Side-chain preferences of a nanobody against a MaoC-like domain-containing protein

A glutamate set among leucines marked the site examined on the target, a MaoC-like domain-containing protein from Nocardiaceae. It lay on an otherwise largely nonpolar helical surface, next to a strand whose backbone was available for hydrogen bonding.

Target sequence: MTVQLPEVRLPLTFQRLIMSAGASRDFAPAHIDPDAARAGGAPGAYADVMFVLAMFERCVGEWAGGRGTLQSLDGITLHGFVLAGEDVVVRGVVTQECDTSTTVDLVLVQAADRRAASATAVVRWEGA

Starting nanobody sequence: QVQLVETGGGLVQAGGSLRLSCAASGNIFGPYYMGWYRQAPGKQRELVAAIDYRDSLEYADSVQGRFTISRDNAKNAVYLQMNSLTPEDTAVYFCNALLVLNPSGTTWRYYWGQGTQVTVSS

Structure prediction before any mutation:
């Protein structure tokens, strides 16, 4: 039986990018200035890895509901830019279950189901 | 595989000092972010100190001036020097890292250590 985590969907506004840059202290121009991002070859302003990490943590945390904790995210991979002006959707699928831990494959997608990021999470359950 | 190994916890009297160490081992290019969190019984895990790849530092208000985070890039390690300890510092201390896995900087691992107990007696 394939278990899917509840989706997390978030509009990635320019304001959210600015707030994310402030929280991670990563004010590289490409994250806060769409013109600088385009000068560097991106389609527009984009999020850093810390935003992606936070979105994966949120997806796992909402599913685990206080009974499990995120132990690791392995192979966090940026396949492309995570762009302002599009929704971010995080999906998760359980791939392995043990007595004390669960493995989840995570993807972050944007428009047209473009896979912008992925990772494998290990969730440790309470009492493990 | 990559592991985070914490050492240096223990029992100490109030006013004393401890030094925590955390090293990432395995096939990694380098740390993007490393830090220390702590969790006292019945409380939420809270940030204590962190350092990123640019040497940007963050400290919880409660430890400012008493604790110092530092790193050793050759060992992929982070250290927490804890001075002037009080019983309120008693907690399990967890190392946390976001590690770069490849030279092109496109693949990372985010990982928590198993924790090390720090107990400060009055």
């Amino acid at each position: 039986m394939t278990v899917q985590l509840p989706e997390v969907r978030l509009p990635l506004t320019f304001q959210r990018l600015i707030m994310s840059a402030g929280a991670s202290r990563d004010f590289a121009p490409a994250h806060i200035d769409p013109d600088a991002a385009r000068a560097g070859g991106a389609p527009g302003a984009y999020a850093d890895v810390m935003f992606v990490l936070a979105m994966f943590e949120r997806c796992v945390g909402e599913w685990a509901g206080g009974r499990g904790t995120l132990q690791s995210l392995d192979g966090i991979t940026l396949h492309g830019f995570v762009l302002a002006g599009e929704d971010v959707v995080v999906r998760g699928v359980v791939t392995q279950e043990c007595d004390t831990s669960t493995t989840v494959d995570l993807v972050l997608v944007q428009a047209a189901d473009r896979r912008a990021a992925s990772a494998t999470a290990v969730v440790r359950w309470e009492g493990a | 595989q990559v592991q985070l190994v914490e050492t240096g916890g223990g029992l100490v009297q109030a006013g004393g000092s401890l030094r925590l160490s955390c090293a990432a081992s395995g096939n990694i290019f380098g740390p993007y972010y490393m830090g220390w969190y702590r969790q006292a019984p019945g409380k939420q895990r809270e940030l204590v100190a962190a350092i990123d790849y640019r040497d940007s530092l963050e400290y919880a208000d409660s430890v400012q001036g008493r604790f110092t985070i530092s790193r050793d890039n050759a060992k992929n390690a982070v250290y927490l020097q804890m001075n002037s300890l009080t019983p309120e510092d008693t907690a399990v201390y967890f190392c946390n890292a976001l590690l770069v896995l490849n030279p092109s900087g496109t693949t990372w691992r985010y990982y928590w250590g198993q924790g090390t107990q720090v107990t400060v007696s009055s």

Residues were numbered sequentially along each chain, without an antibody numbering scheme. In the starting model, the binder's CDR3 and the adjoining framework ran alongside the target strand, with T106, W108, Y110 and W112 pairing with its backbone between Q71 and L78. Binder W108 and Y110 also reached the helical surface, the latter meeting the glutamate, E57. From CDR1, Y32 lay against target V49 and M50, while R54 in CDR2 formed a salt bridge with target D26.

Each variant was compared with the template, the best design up to that point. All structures and changes in binding were computational predictions, and none was checked by experiment.

Trial 1 introduced Y110L in CDR3 and gave a large predicted loss. The tyrosine had rested against target L53, E57, L70 and L73, hydrogen bonding to E57 and pairing its backbone with that of L73. The variant could not be placed reliably on the target. Leucine lacks both the ring and the hydroxyl, so it probably could not satisfy this partly nonpolar, partly charged surface.

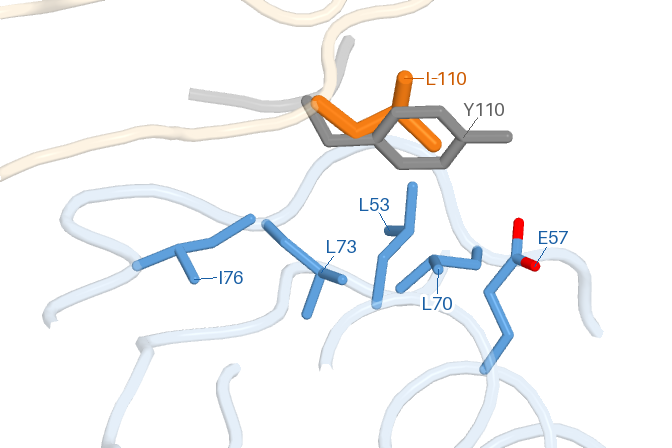
Y110L laid onto the template's pose, with the old side chain in gray, the new one in orange and target L53, E57, L70, L73 and I76 in blue. Throughout, dashed lines are the polar contacts of just the one model drawn; the description keeps to bonds found in a majority of the models.

In trial 2, the CDR2 substitution Y53F was predicted to be neutral. Neither ring made a lasting contact with the target, so the hydroxyl that was removed apparently had no role at the interface. The template was unchanged.

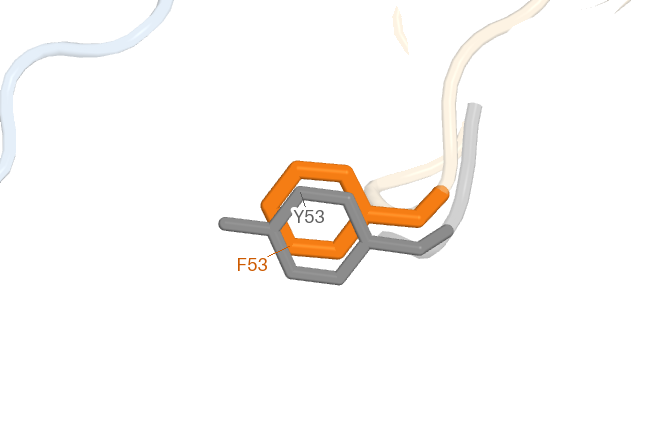
Y53F, with no target residue near enough to be drawn.

Y111W, tested in trial 3, left the modelled interaction about as strong as before and was not retained. Both aromatic residues at this CDR3 position lay against target S72, and the larger indole found no additional partner.

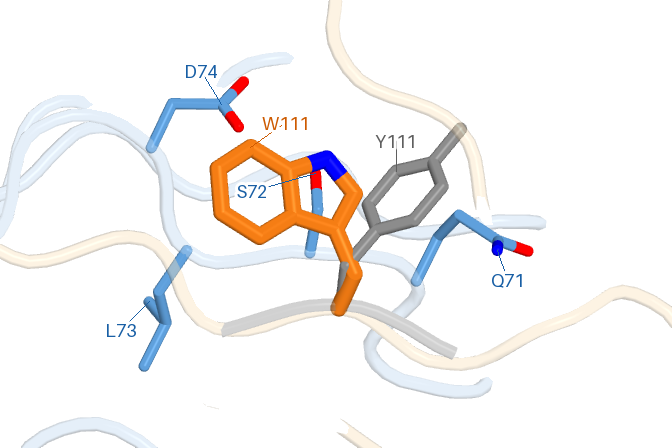
Y111W beside target Q71, S72, L73 and D74.

Trial 4 made the CDR3 substitution R109S, which was predicted to improve binding and entered the template. Arginine had lain against target D74 and formed a salt bridge with it. Serine instead hydrogen bonded to the backbone of target G75, and binder Y111 gained a hydrogen bond to D74. Elsewhere, binder Y32 lost contact with target V49, and binder R54 lost its salt bridge to D26. A short polar side chain may have suited the closely paired strands better than a long, flexible one, even at the cost of a charge pair.

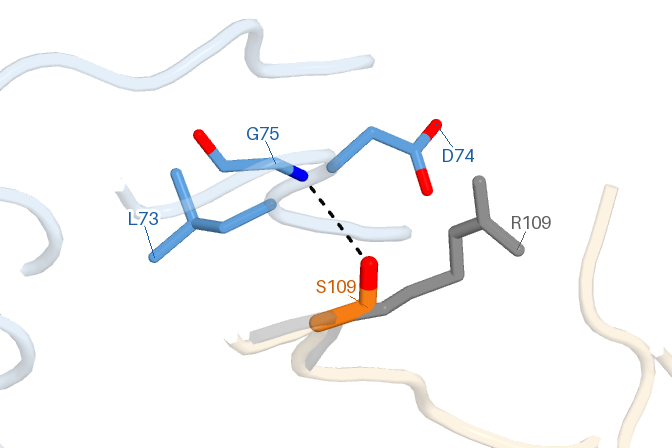
R109S beside target L73, D74 and G75.

A predicted gain followed from W108F in trial 5, and the substitution was carried forward. Phenylalanine preserved the tryptophan's packing against target V49, I76 and L78, along with its backbone hydrogen bonds to G75 and I76. Binder Y32 regained contact with V49, and binder L57 acquired a backbone hydrogen bond to target R25. The smaller ring may have fitted this nonpolar patch more comfortably and allowed the other loops to settle.

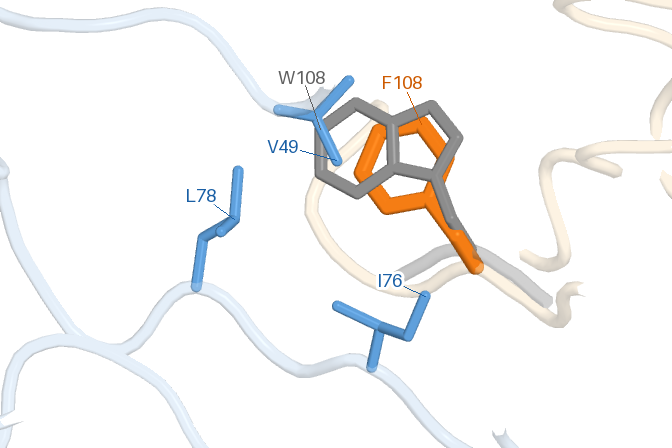
W108F with target V49, I76 and L78.

Trial 6 placed L57D in CDR2, with no appreciable change in predicted binding. The backbone hydrogen bond to target R25 gave way to a glancing contact, and the aspartate formed no salt bridge. Binder Y33 came against target M50 and binder R54 bonded to the backbone of target S24, possibly in compensation. The template kept leucine.

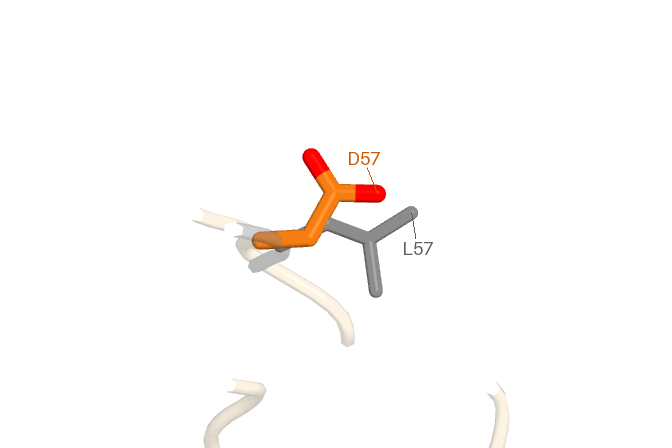
L57D, shown without target residues because none lay within drawing range.

With F108M in trial 7, the modelled interaction became much weaker, and phenylalanine stayed in place. Methionine maintained the backbone bonds to target G75 and I76 and still met V49, but no longer packed against I76 or L78. Hydrophobicity alone thus seemed insufficient: a broad, rigid ring could presumably span a patch that a narrow, flexible chain covered only in part.

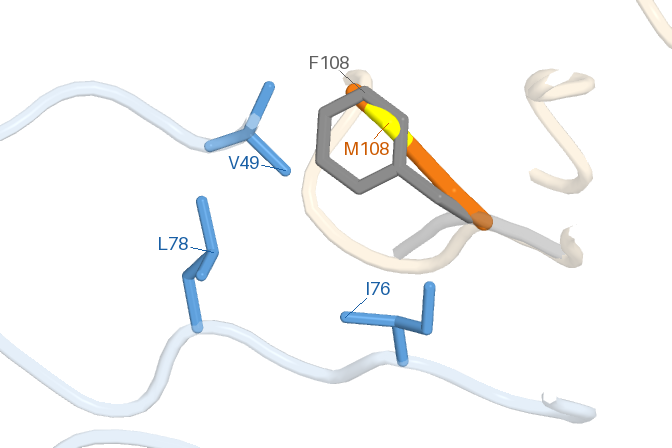
F108M with target V49, I76 and L78.

Trial 8 combined T107I/F108Y in CDR3. The pair was predicted to be beneficial and supplied the next template. Isoleucine lay against target G75 as threonine had, and tyrosine reproduced the phenylalanine's packing on V49, I76 and L78 and its backbone bonds. Binder R54 also gained a hydrogen bond to the backbone of target S24. The local contacts offered no clear explanation, and neither substitution could be credited alone.

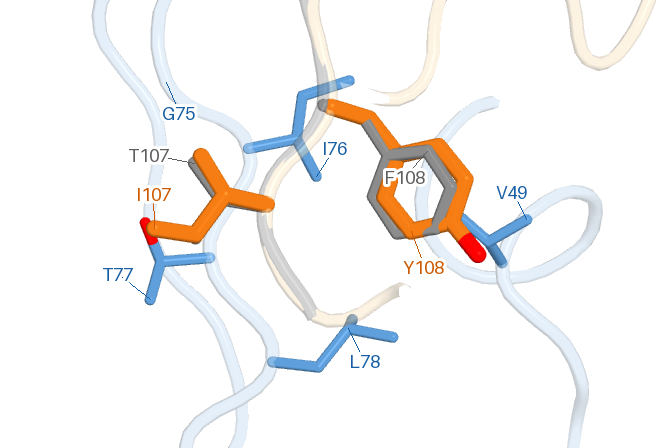
T107I/F108Y with target V49, G75, I76, T77 and L78.

In trial 9, Y33R in CDR1 strengthened the modelled interaction and was adopted. Tyrosine had made no persistent contact with the target, and arginine only grazed target M50, without forming a salt bridge. These contacts did not account for the improvement.

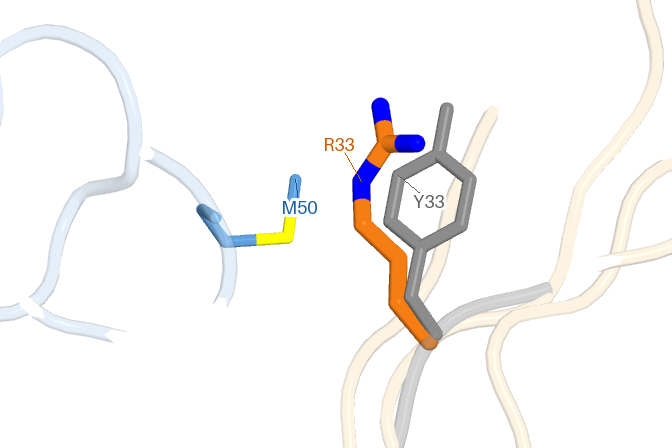
Y33R near target M50.

Y110T was predicted to impair binding severely in trial 10 and was set aside. Where tyrosine had bridged the target's helix and strand, the threonine variant yielded no dependable binding geometry. Threonine does carry a hydroxyl, but its side chain was probably too short to reach target E57 or to fill the space among L53, L70 and L73.

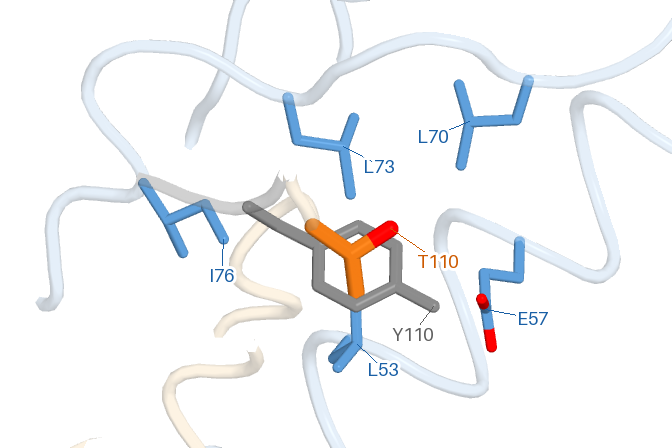
Y110T laid onto the template's pose, with target L53, E57, L70, L73 and I76.

Trial 11 tested Y53H/Y108F, which was predicted to be neutral and did not replace the template. At binder position 53, histidine made no stable target contact, just as tyrosine had made none. In the current template, Y108 packed against target V49 and I76; phenylalanine extended this to L78 and kept the backbone bonds, without evident advantage.

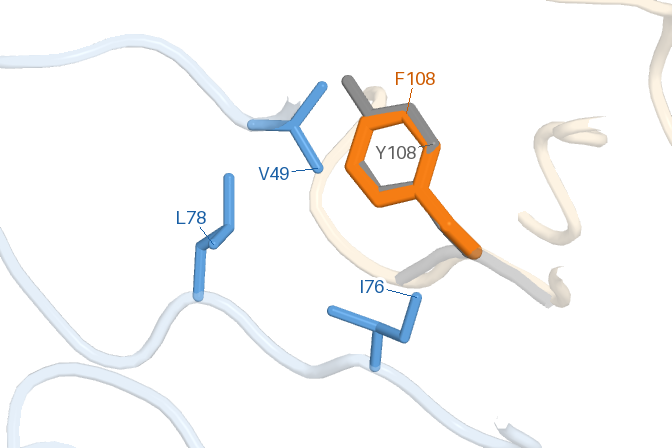
The Y108F substitution of this pair, with target V49, I76 and L78.

Trial 12 applied Y110L to the updated template and again produced a large predicted loss. This time the variant could be positioned. Leucine kept the packing against target L53 and L73 and the backbone bond to L73, but lost contact with E57 and L70, and binder W112 lost a backbone hydrogen bond to target Q71. This suggested that the tyrosine, which was retained, mattered for its reach and polar tip as well as for its nonpolar surface.

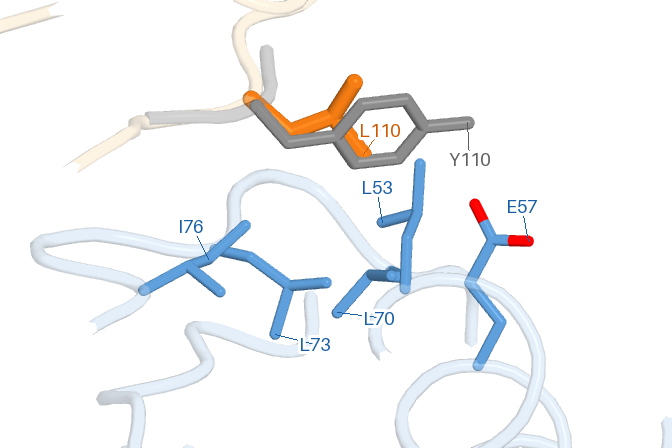
Y110L among target L53, E57, L70, L73 and I76.

The CDR3 substitution L98V, in trial 13, was predicted to be strongly deleterious and was discarded. Leucine had made only light contact with target V49, M50, L53 and I76, yet no reliable complex was obtained with valine. Such faint contacts explained little. The leucine may have supported the conformation of CDR3 or closed off the nonpolar interface in a way that a shorter, β-branched residue could not.

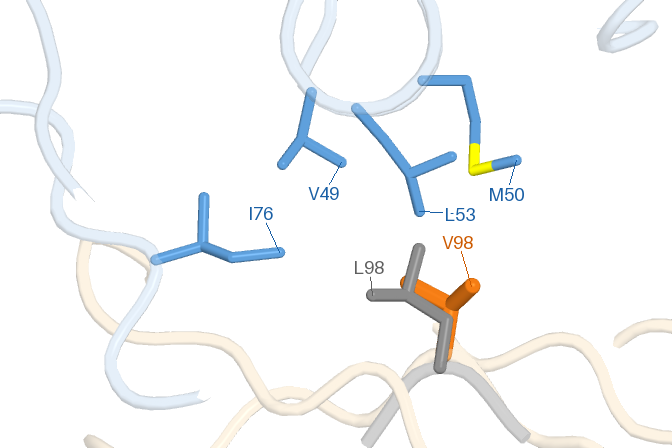
L98V with target V49, M50, L53 and I76.

Trial 14 examined Y108F alone, and predicted binding was essentially unchanged. Phenylalanine again added target L78 to the contacts with V49 and I76, and binder S109 gained a hydrogen bond to target D74. The hydroxyl at position 108 therefore appeared dispensable, although tyrosine remained in the template.

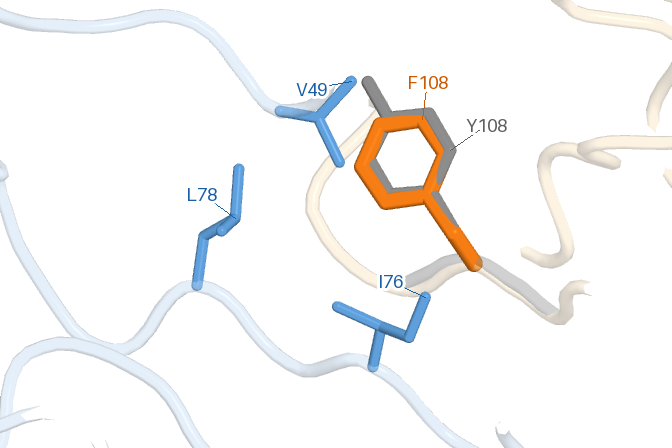
Y108F with target V49, I76 and L78.

In trial 15, S109M/Y110I greatly weakened the modelled interaction and was not kept. Methionine lay against target D74 in place of the serine's bond to G75. Isoleucine met target L53, L73 and I76 and kept the backbone bond to L73, but missed E57 and L70. Further along the binder, Y111 lost its contacts with target S72 and D74, and W112 its backbone pairing with Q71, although Y32 gained a hydrogen bond to target D26. The earlier results at position 110 made removal of the tyrosine a likely cause, but the methionine's share was not isolated.

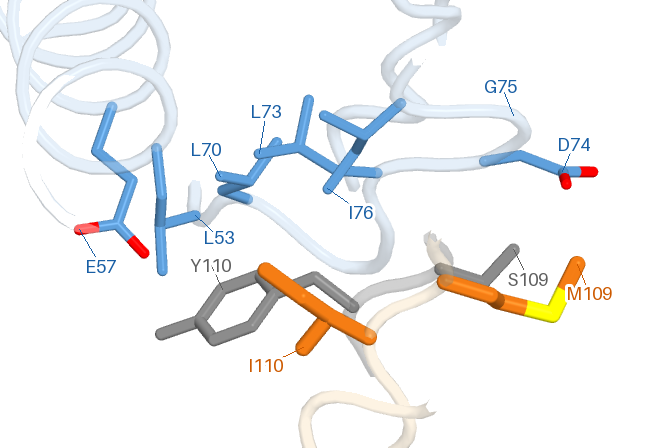
S109M/Y110I with target L53, E57, L70, L73, D74, G75 and I76.

F29Y/I107T brought neither a predicted gain nor a loss in trial 16, leaving the template as it was. Binder position 29, in CDR1, had no sustained target contact with either ring. Isoleucine at 107 had only brushed target G75, I76 and T77 in this template, whereas threonine rested against G75. Either β-branched residue seemed acceptable there.

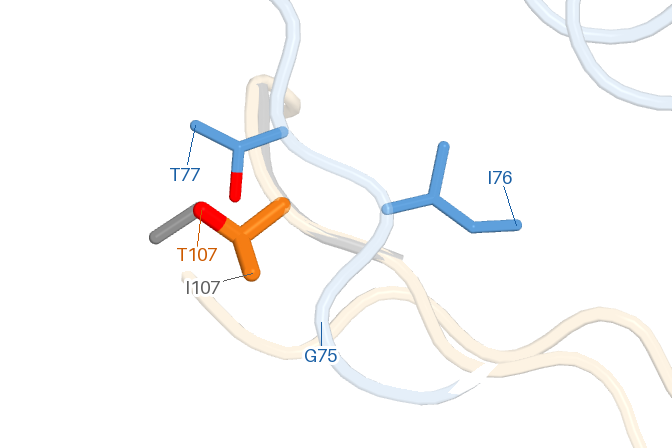
The I107T substitution of this pair, with target G75, I76 and T77.

Trial 17 introduced Y110S, which was predicted to impair binding greatly and was rejected. The tyrosine's contacts with target L53, E57, L70 and L73 gave way to a complex that could not be modelled with confidence. As with threonine, a hydroxyl on a short side chain appeared to be no replacement for one held at the end of an aromatic ring.

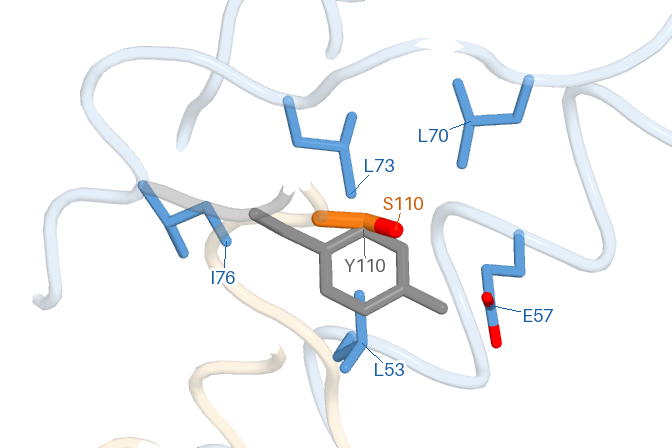
Y110S laid onto the template's pose, with target L53, E57, L70, L73 and I76.

The best design overall was the template established in trial 9, which differed from the start by Y33R/T107I/W108Y/R109S. It was predicted to bind far better than the starting nanobody, and its interface was modelled with confidence.

Final nanobody sequence: QVQLVETGGGLVQAGGSLRLSCAASGNIFGPYRMGWYRQAPGKQRELVAAIDYRDSLEYADSVQGRFTISRDNAKNAVYLQMNSLTPEDTAVYFCNALLVLNPSGTIYSYYWGQGTQVTVSS

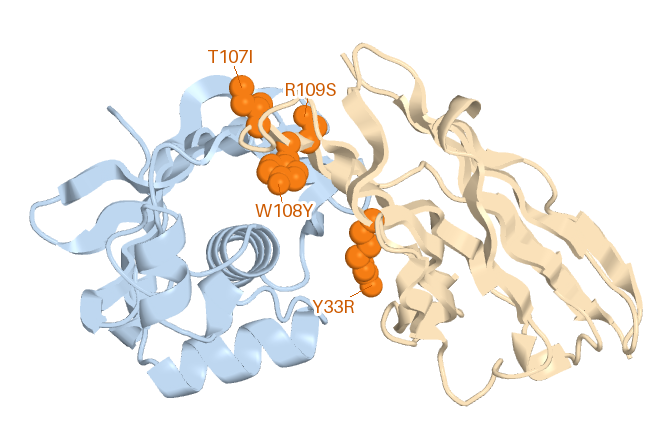
The final complex, with the target in pale blue, the binder in pale orange and the side chains that differ from the start as orange spheres.

Taken together, the predictions favored a binder that paired its backbone with the target strand through positions 106, 108, 110 and 112 while directing aromatic rings toward the helical surface. Tyrosine was strongly preferred at 110, where it could lie among the target's leucines and bond to E57. At 108, phenylalanine or tyrosine suited the patch around target V49 and I76 better than tryptophan. Serine was preferred to arginine at 109, leucine to valine at 98 and, for no clear structural reason, arginine to tyrosine at 33. In the final model, this core was supported by binder Y32 against target V49 and M50, Y111 against S72 and D74, and R54 and S56 bonded to D26 and R25, respectively.

Binder positions 29, 53, 57, 107 and 111 tolerated the alternatives tried. The changes that the predictions most disfavored were an aliphatic or small polar residue at 110, methionine in place of the ring at 108, and shortening of the leucine at 98.